Target, an archaeal ATP-dependent zinc protease: MDDSRKKIIGLVELIRVIGKKKSVLKKALVDTGATRTCVDMKLAGRVGLGPVVSSVRIKNKRGHAGYDRRPVVKGIVEIQGLRIPLEMSLEDRSHMAYKVLLGRDALFGKFIVDVSRTHSSNKIKDTN

Starting minibinder, 63 residues: MKKIKFSKEDRKLFKFFKKFIKGMSKEEAKEYLDYLKSLPNFKNKKFKKVFKALLKVVKKRLK

Here is the predicted structure of the unmutated complex.
């Protein structure tokens, strides 16, 4: 596979989250350990991500038997000018620094992650 | 008022949304009502049932 066609992304990336109502710019945390991109519940409502297409199980934090469920919604993220349709899980990220966690579903076949790009990815992106 | 029976999986999804909605202000919940109306897919009756029940929760909260 020819890697010359993939773009370089850092650990934090300015992206556009595009829903039915509007789009917004957000700093997103890139997480190669996550299979699925995750978006904050309030942000999803603000931009209008949907419809709900499925739900996924997540582990209960307390270590008790059983799992919780999270909705999965359609939407589009734009990363470095590339519009990527995704099925994203929703979570209450109201207390998290990043309202969007970009998983492998957003990166596959399109990006190479440069881990040396940490807190300065916006400045590097702005110079480009 | 009718009780709506859910599968185990749908009950967990309903409870997730219900908890989130109850933690927001009345003004935030009013805005979220329109979003909840947009979420069902006409082809998936299972999610219609969950979100119909959630609309009742939000409307009761706004009274």

The site on the target comprised a helix carrying Met41, Lys42 and Gly45, a loop and strand from Gly48 to Ser55, a strand from Tyr67 to Pro71, and nearby Glu91 and Asp92. From the binder's first helix, Glu9 and Lys12 met the Tyr67–Arg69 stretch, while Leu13, Phe16, Phe17 and Phe20 covered the surface around target Met41 and Pro71. The second helix set Glu28, Tyr32 and Tyr35 against the target helix. Binder Leu39, in a loop, and Phe47 and Phe51, in the third helix, gathered around target Val52.

All structures and binding outcomes here were computational estimates, and none was measured. Each candidate was made by editing the best binder so far, called the reference, and was compared with it.

## Candidate 1

The first-helix edit p.Phe20Met was predicted to be severely damaging. The ring had rested against target Met41, Lys42 and Asp92, and with methionine the binder could not be placed reliably. A flexible chain may have been a poor substitute for that broad, rigid face.

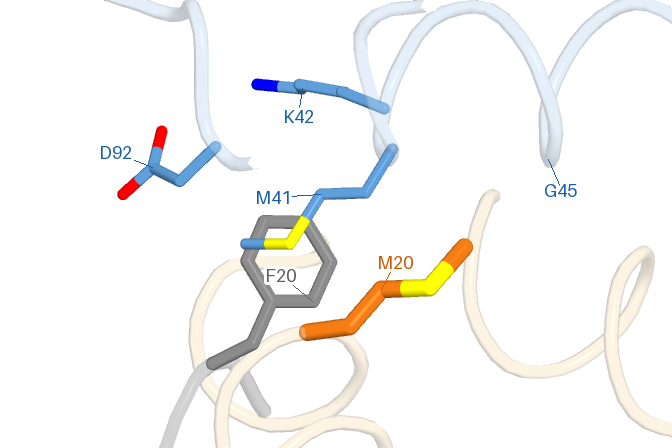
The p.Phe20Met edit beside target Met41, Lys42 and Asp92, with the old side chain gray, the new one orange and target residues blue. In every panel, a dashed line is a polar contact in that particular model; the discussion ignores those that don't recur across predictions.

## Candidate 2

At the same position, p.Phe20Leu scored far below the reference. Leucine made no lasting target contact. Binder Lys12 also lost its packing against target Tyr67 and Arg69, and binder Tyr32 its hydrogen bond to the Met41 backbone. Hydrophobicity alone seemed insufficient at position 20.

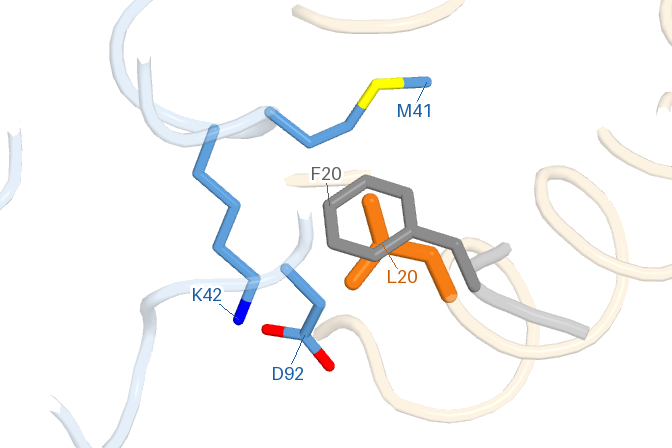
The p.Phe20Leu edit with target Met41, Lys42 and Asp92.

## Candidate 3

With p.Phe16Thr, predicted affinity fell sharply. Phenylalanine had reached from the first helix to target Met41, Arg70, Pro71 and Glu91, whereas threonine hydrogen-bonded to the backbone of target Arg69. In an otherwise unchanged binder, that bond apparently could not repay the lost packing.

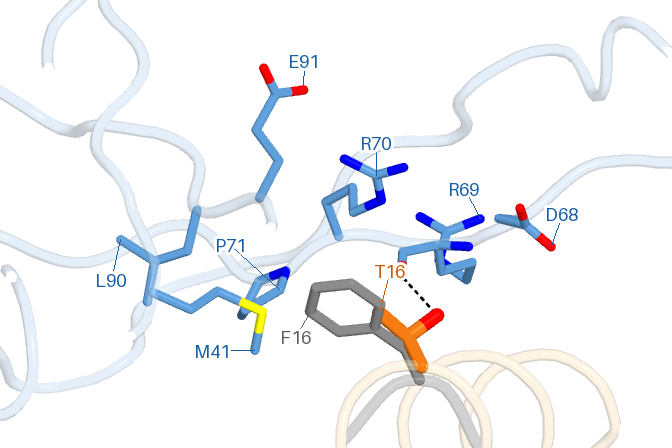
The p.Phe16Thr edit among target Met41, Arg69, Arg70, Pro71 and Glu91.

## Candidate 4

Together, p.Phe17Ser, p.Phe47Leu and p.Phe51His were expected to reduce affinity greatly. Binder Phe17 had covered target Met41 and Pro71, Phe47 had lain along Val52 to Ser54, and Phe51 had touched Val52. No dependable binding geometry emerged, plausibly because nonpolar surface was removed from two helices at once.

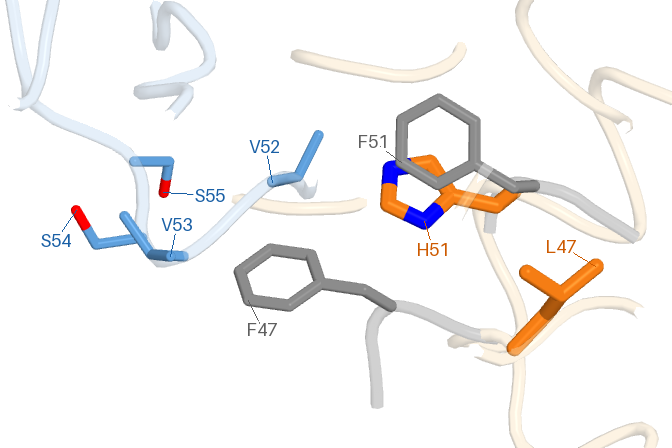
The p.Phe47Leu and p.Phe51His edits, overlaid on the earlier pose, near target Val52 to Ser55.

## Candidate 5

The combination of p.Phe16Gln, p.Ser38Ala and p.Phe47Met scored far below the reference, and its placement was uncertain. Binder Ser38 had only grazed target Pro51, so losing the well-packed rings at 16 and 47 was the likelier cause, although the edits were not separated.

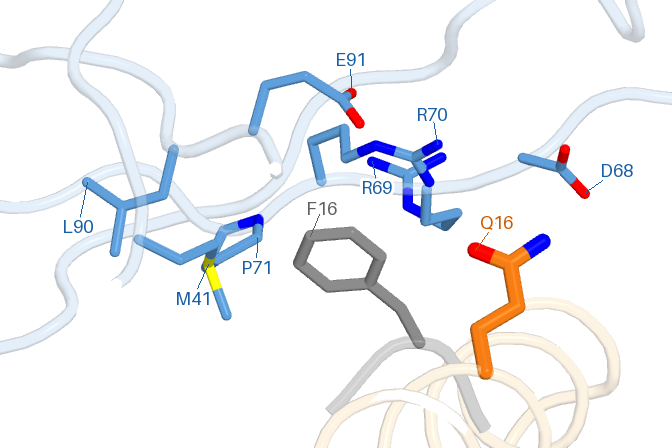
The p.Phe16Gln edit, overlaid on the earlier pose, near target Met41, Arg70, Pro71 and Glu91.

## Candidate 6

In the third helix, p.Phe51Leu was predicted to be highly damaging. Phe51 had contacted only target Val52, yet the leucine variant yielded no convincing complex. The ring may also have helped hold the binder's helices in their binding arrangement.

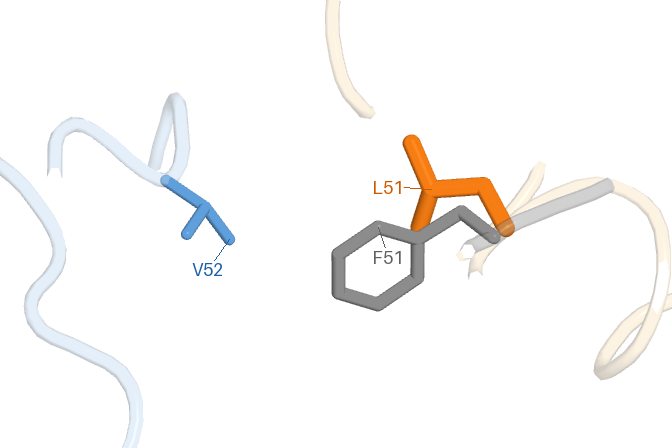
The p.Phe51Leu edit next to target Val52.

## Candidate 7

With p.Phe42Asp, predicted affinity rose, and the edit was carried forward in a new reference. Neither side chain, at the start of the third helix, kept contact with the target, but neighbouring binder Asn41 now packed against target Pro51. A local adjustment of the loop was possible; direct contacts did not explain the gain.

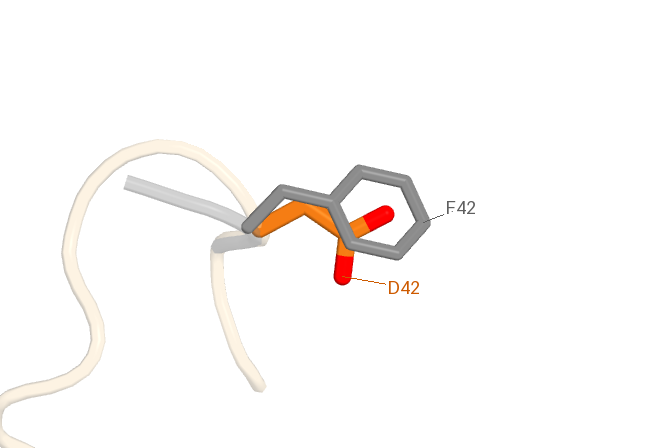
The p.Phe42Asp edit, with no target residue near enough to be drawn.

## Candidate 8

The loop edit p.Leu39Trp scored far below the new reference. Leu39 had shared a backbone-to-backbone hydrogen bond with target Val52. Tryptophan instead packed against Val52 and bonded to the target Leu49 backbone, while binder Pro40 replaced Asn41 against target Pro51. The bulky ring probably rearranged the loop, showing how a side-chain edit can cost a main-chain bond.

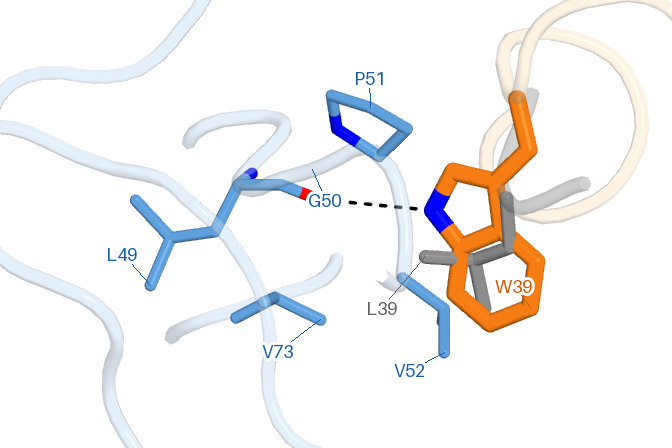
The p.Leu39Trp edit beside target Leu49, Pro51 and Val52.

## Candidate 9

For p.Leu39Gln, predicted affinity fell steeply. Glutamine leaned on target Pro51 and gave up the Val52 backbone bond. Changes spread widely: among them, binder Lys19 gained a salt bridge to target Asp92, but binder Glu28 lost its bridge to Lys42 and binder Tyr32 its bond to Met41. In this background, the exchange appeared unfavourable.

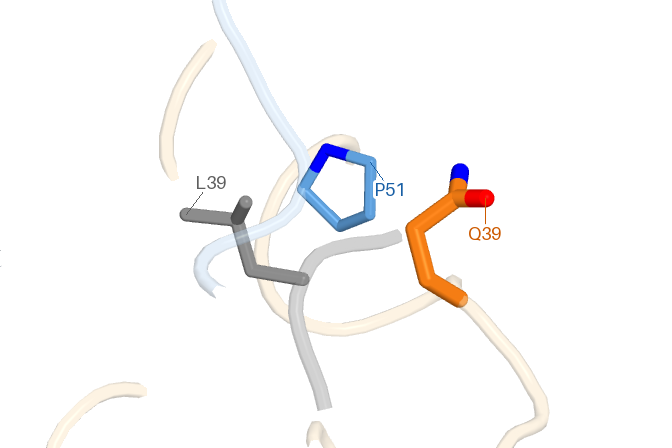
The p.Leu39Gln edit near target Pro51, with the old binder overlaid on the new pose.

## Candidate 10

Combining p.Phe16Thr, p.Glu28Asp and p.Asn44Glu was predicted to be very damaging, and no reliable pose was found. Binder Glu28 had paired with target Lys42, and Asn44 had just brushed target Val53. Removing the Phe16 ring, already costly alone, may have been enough to explain the drop.

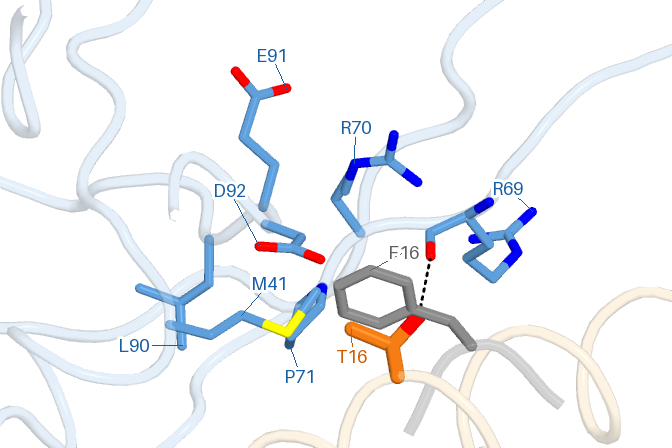
The p.Phe16Thr edit with target Met41, Arg70, Pro71 and Glu91.

## Candidate 11

The second-helix edit p.Tyr32Met was expected to reduce affinity substantially. Tyrosine had both packed against target Met41 and hydrogen-bonded to its backbone. Methionine, lacking a hydroxyl, kept only the packing. A new contact between binder Tyr35 and target Leu90 evidently did not compensate.

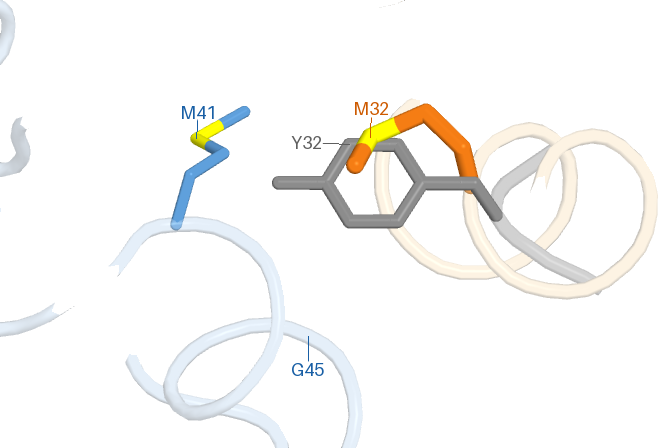
The p.Tyr32Met edit beside target Met41 and Gly45.

## Candidate 12

The candidate carrying p.Tyr32Ile scored far below the reference. Short, branched isoleucine scarcely reached target Met41 and made no hydrogen bond to it. Binder Phe16 also left Met41, and Asn41 left target Pro51. Both replacements suggested that position 32 benefited from tyrosine's length and polar tip.

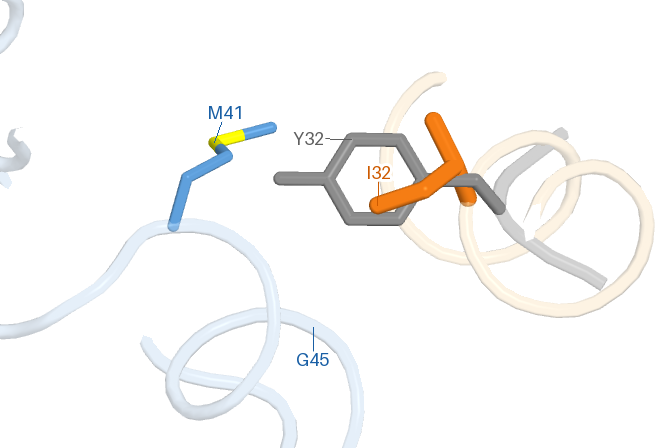
The p.Tyr32Ile edit beside target Met41 and Gly45.

## Candidate 13

With p.Glu9Asp, p.Phe16Ser and p.Phe47Thr, predicted affinity fell a long way. Binder Glu9 had formed salt bridges with target Arg57 and Arg69 and a hydrogen bond with Tyr67. Aspartate kept the charge with less reach, while small polar residues replaced two interface rings. The pose became uncertain, and no single edit could be blamed.

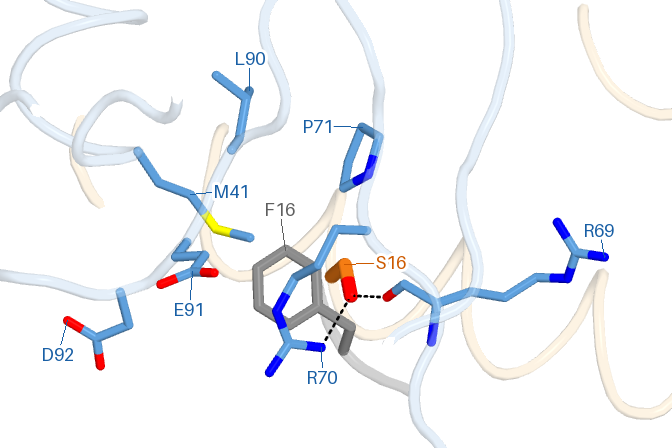
The p.Phe16Ser edit among target Met41, Arg70, Pro71 and Glu91.

## Candidate 14

The first-helix set p.Lys12Leu, p.Phe16Thr and p.Phe20Met was predicted to be strongly damaging. Binder Lys12 had bonded to the target Tyr67 backbone and lain against Tyr67 and Arg69; a leucine side chain cannot donate such a bond. The other edits had each fared badly alone, and the combination gave no trustworthy pose.

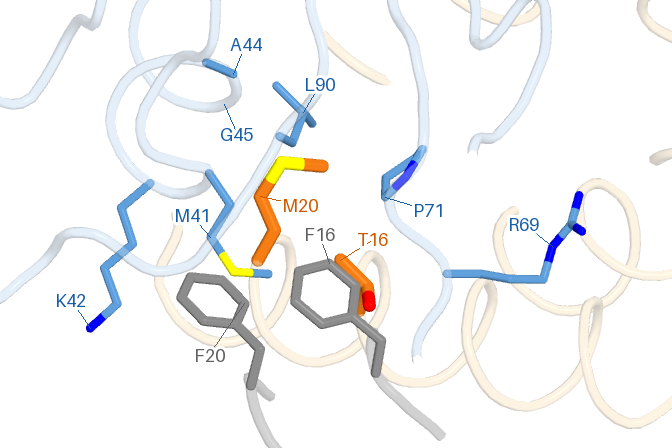
The p.Phe16Thr and p.Phe20Met edits near target Met41, Lys42, Arg69 and Pro71.

## Candidate 15

Introducing p.Lys8Phe, p.Tyr32Ile and p.Leu39Phe was expected to reduce affinity markedly. Binder Lys8 had skimmed target Tyr67, and its replacement found no stable partner. Ile32 packed against target Met41, and Phe39 against target Gly50, Pro51 and Val52, but both positions lost their hydrogen bonds. Added nonpolar contact seemed unable to make up for them.

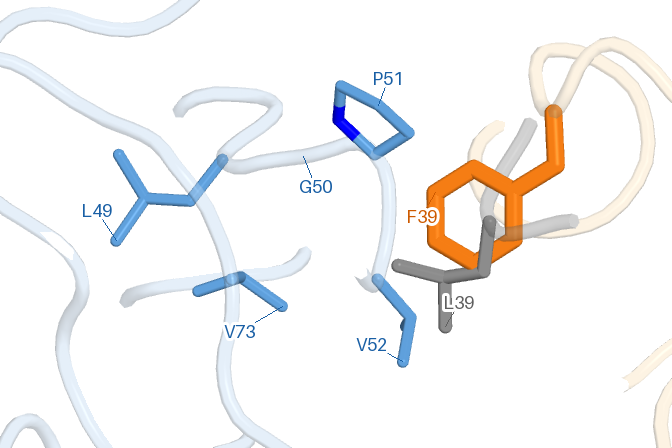
The p.Leu39Phe edit with target Gly50, Pro51 and Val52.

## Candidate 16

The edit p.Leu13Phe scored far below the reference. Leucine, on the first helix, had nestled among target Ser55, Arg69, Arg70 and Pro71. With phenylalanine the binder had no well-defined placement, suggesting that this space did not suit a larger, flat side chain.

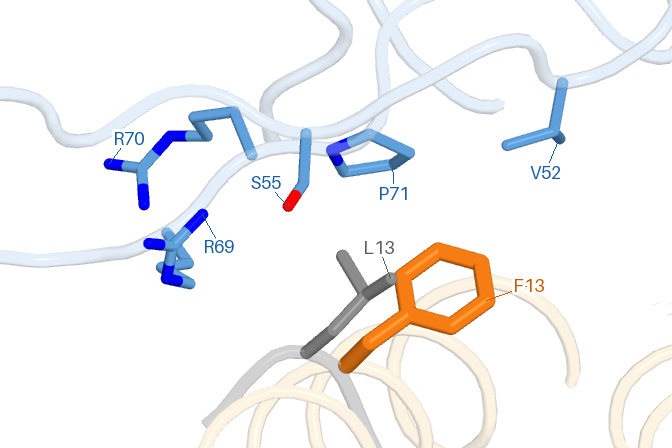
The p.Leu13Phe edit among target Ser55, Arg69, Arg70 and Pro71.

## Candidate 17

After p.Phe51Ile, predicted affinity fell heavily. Isoleucine did not maintain the ring's contact with target Val52. Since leucine had also fared poorly, the position appeared to need the reach or shape of an aromatic side chain.

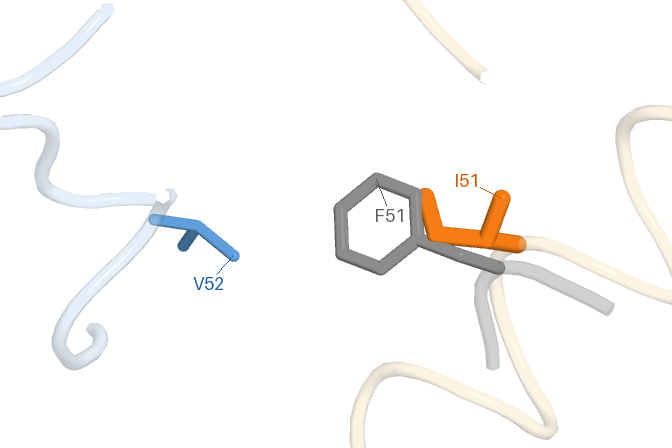
The p.Phe51Ile edit next to target Val52.

## Candidate 18

Jointly, p.Phe14Tyr, p.Glu28Asp and p.Asn41Lys were predicted to be severely damaging. Binder position 14 had no persistent target contact before or after, and Asp28 preserved the salt bridge to target Lys42. Binder Lys41 still met target Pro51 but brought a positive charge close to target Lys20. Repulsion was a plausible cause, though it was not isolated.

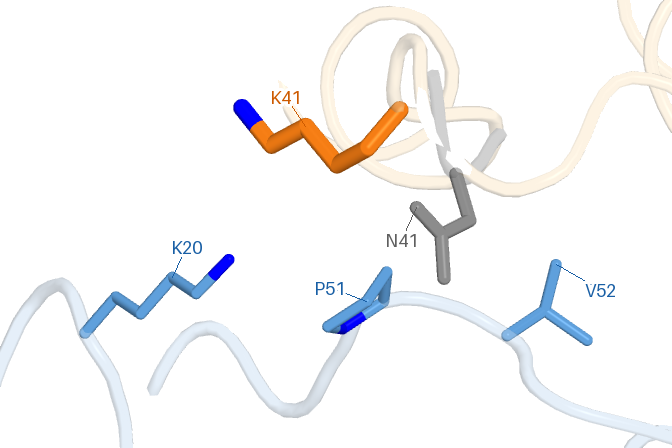
The p.Asn41Lys edit near target Lys20, Pro51 and Val52.

## Candidate 19

Together, p.Phe16Thr, p.Phe17Met and p.Leu39Gln were predicted to be advantageous, and all were kept. Thr16 traded the ring's broad packing for a hydrogen bond to the target Arg69 backbone and contact with Arg69 and Arg70. Met17 retained target Pro51 but released Met41, and Gln39 exchanged the Val52 backbone bond for packing against target Pro51.

The binder also shifted. Its Phe20 left target Lys42 and gained Arg70 and Glu91, former partners of Phe16, while its Met24 took up Lys42. Binder Glu9 and Lys12 lost some packing. Both p.Phe16Thr and p.Leu39Gln had scored far below their references as single edits, so the new pose may have accommodated them by letting Phe20 cover the vacated surface. Because p.Phe17Met was never tried alone, the gain could be assigned only to the combination.

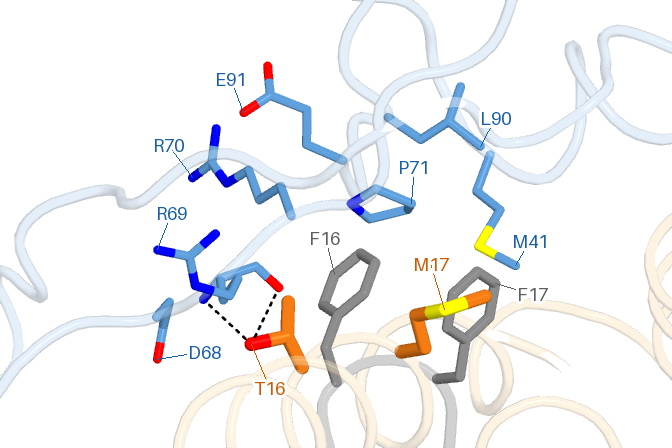
The p.Phe16Thr and p.Phe17Met edits with target Met41, Arg69, Arg70 and Pro71.

## The resulting design

Candidate 19 was the best overall and scored far above the starting binder, carrying p.Phe16Thr, p.Phe17Met, p.Leu39Gln and p.Phe42Asp. Its interface was modelled with confidence.

Final sequence: MKKIKFSKEDRKLFKTMKKFIKGMSKEEAKEYLDYLKSQPNDKNKKFKKVFKALLKVVKKRLK

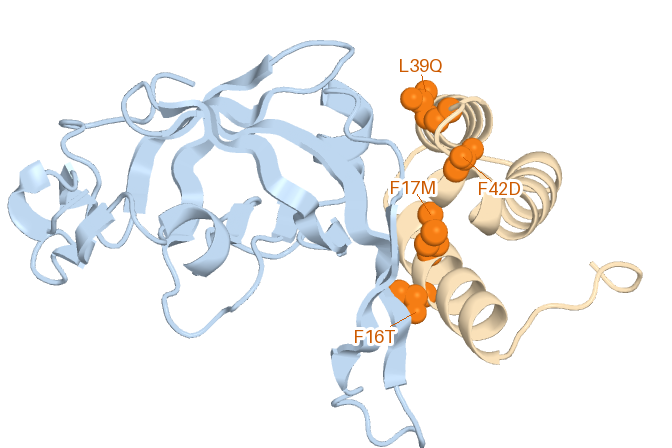
The whole final complex, with the target pale blue, the binder pale orange and side chains that differ from the start as orange spheres.

## What the predictions favoured

The predictions favoured well-fitted nonpolar cover around target Met41, Pro71 and Val52. On the binder, that meant leucine at 13, phenylalanine at 20 and 51, and tyrosine at 32, which combined packing with a hydrogen bond to the target backbone, at Met41 initially and Leu49 finally. Binder Phe47 also stayed against Val52, though it was never edited alone.

Complementary charges bordered this core in the final model: binder Glu9, Glu28 and Glu31 paired with target Arg69, Lys42 and Lys21, and binder Lys19 with target Asp68. Their individual contributions were untested. Aspartate was preferred to phenylalanine at binder position 42, and binder Asn44 ultimately supplied the backbone pairing with Val52. Threonine at 16 and glutamine at 39 were favoured only together and alongside methionine at 17, in the shifted pose.

The predictions argued against aliphatic replacements at binder positions 20, 32 and 51, bulky rings at 13 or 39, shrinking position 16 on its own and, more tentatively, a positive charge near target Lys20.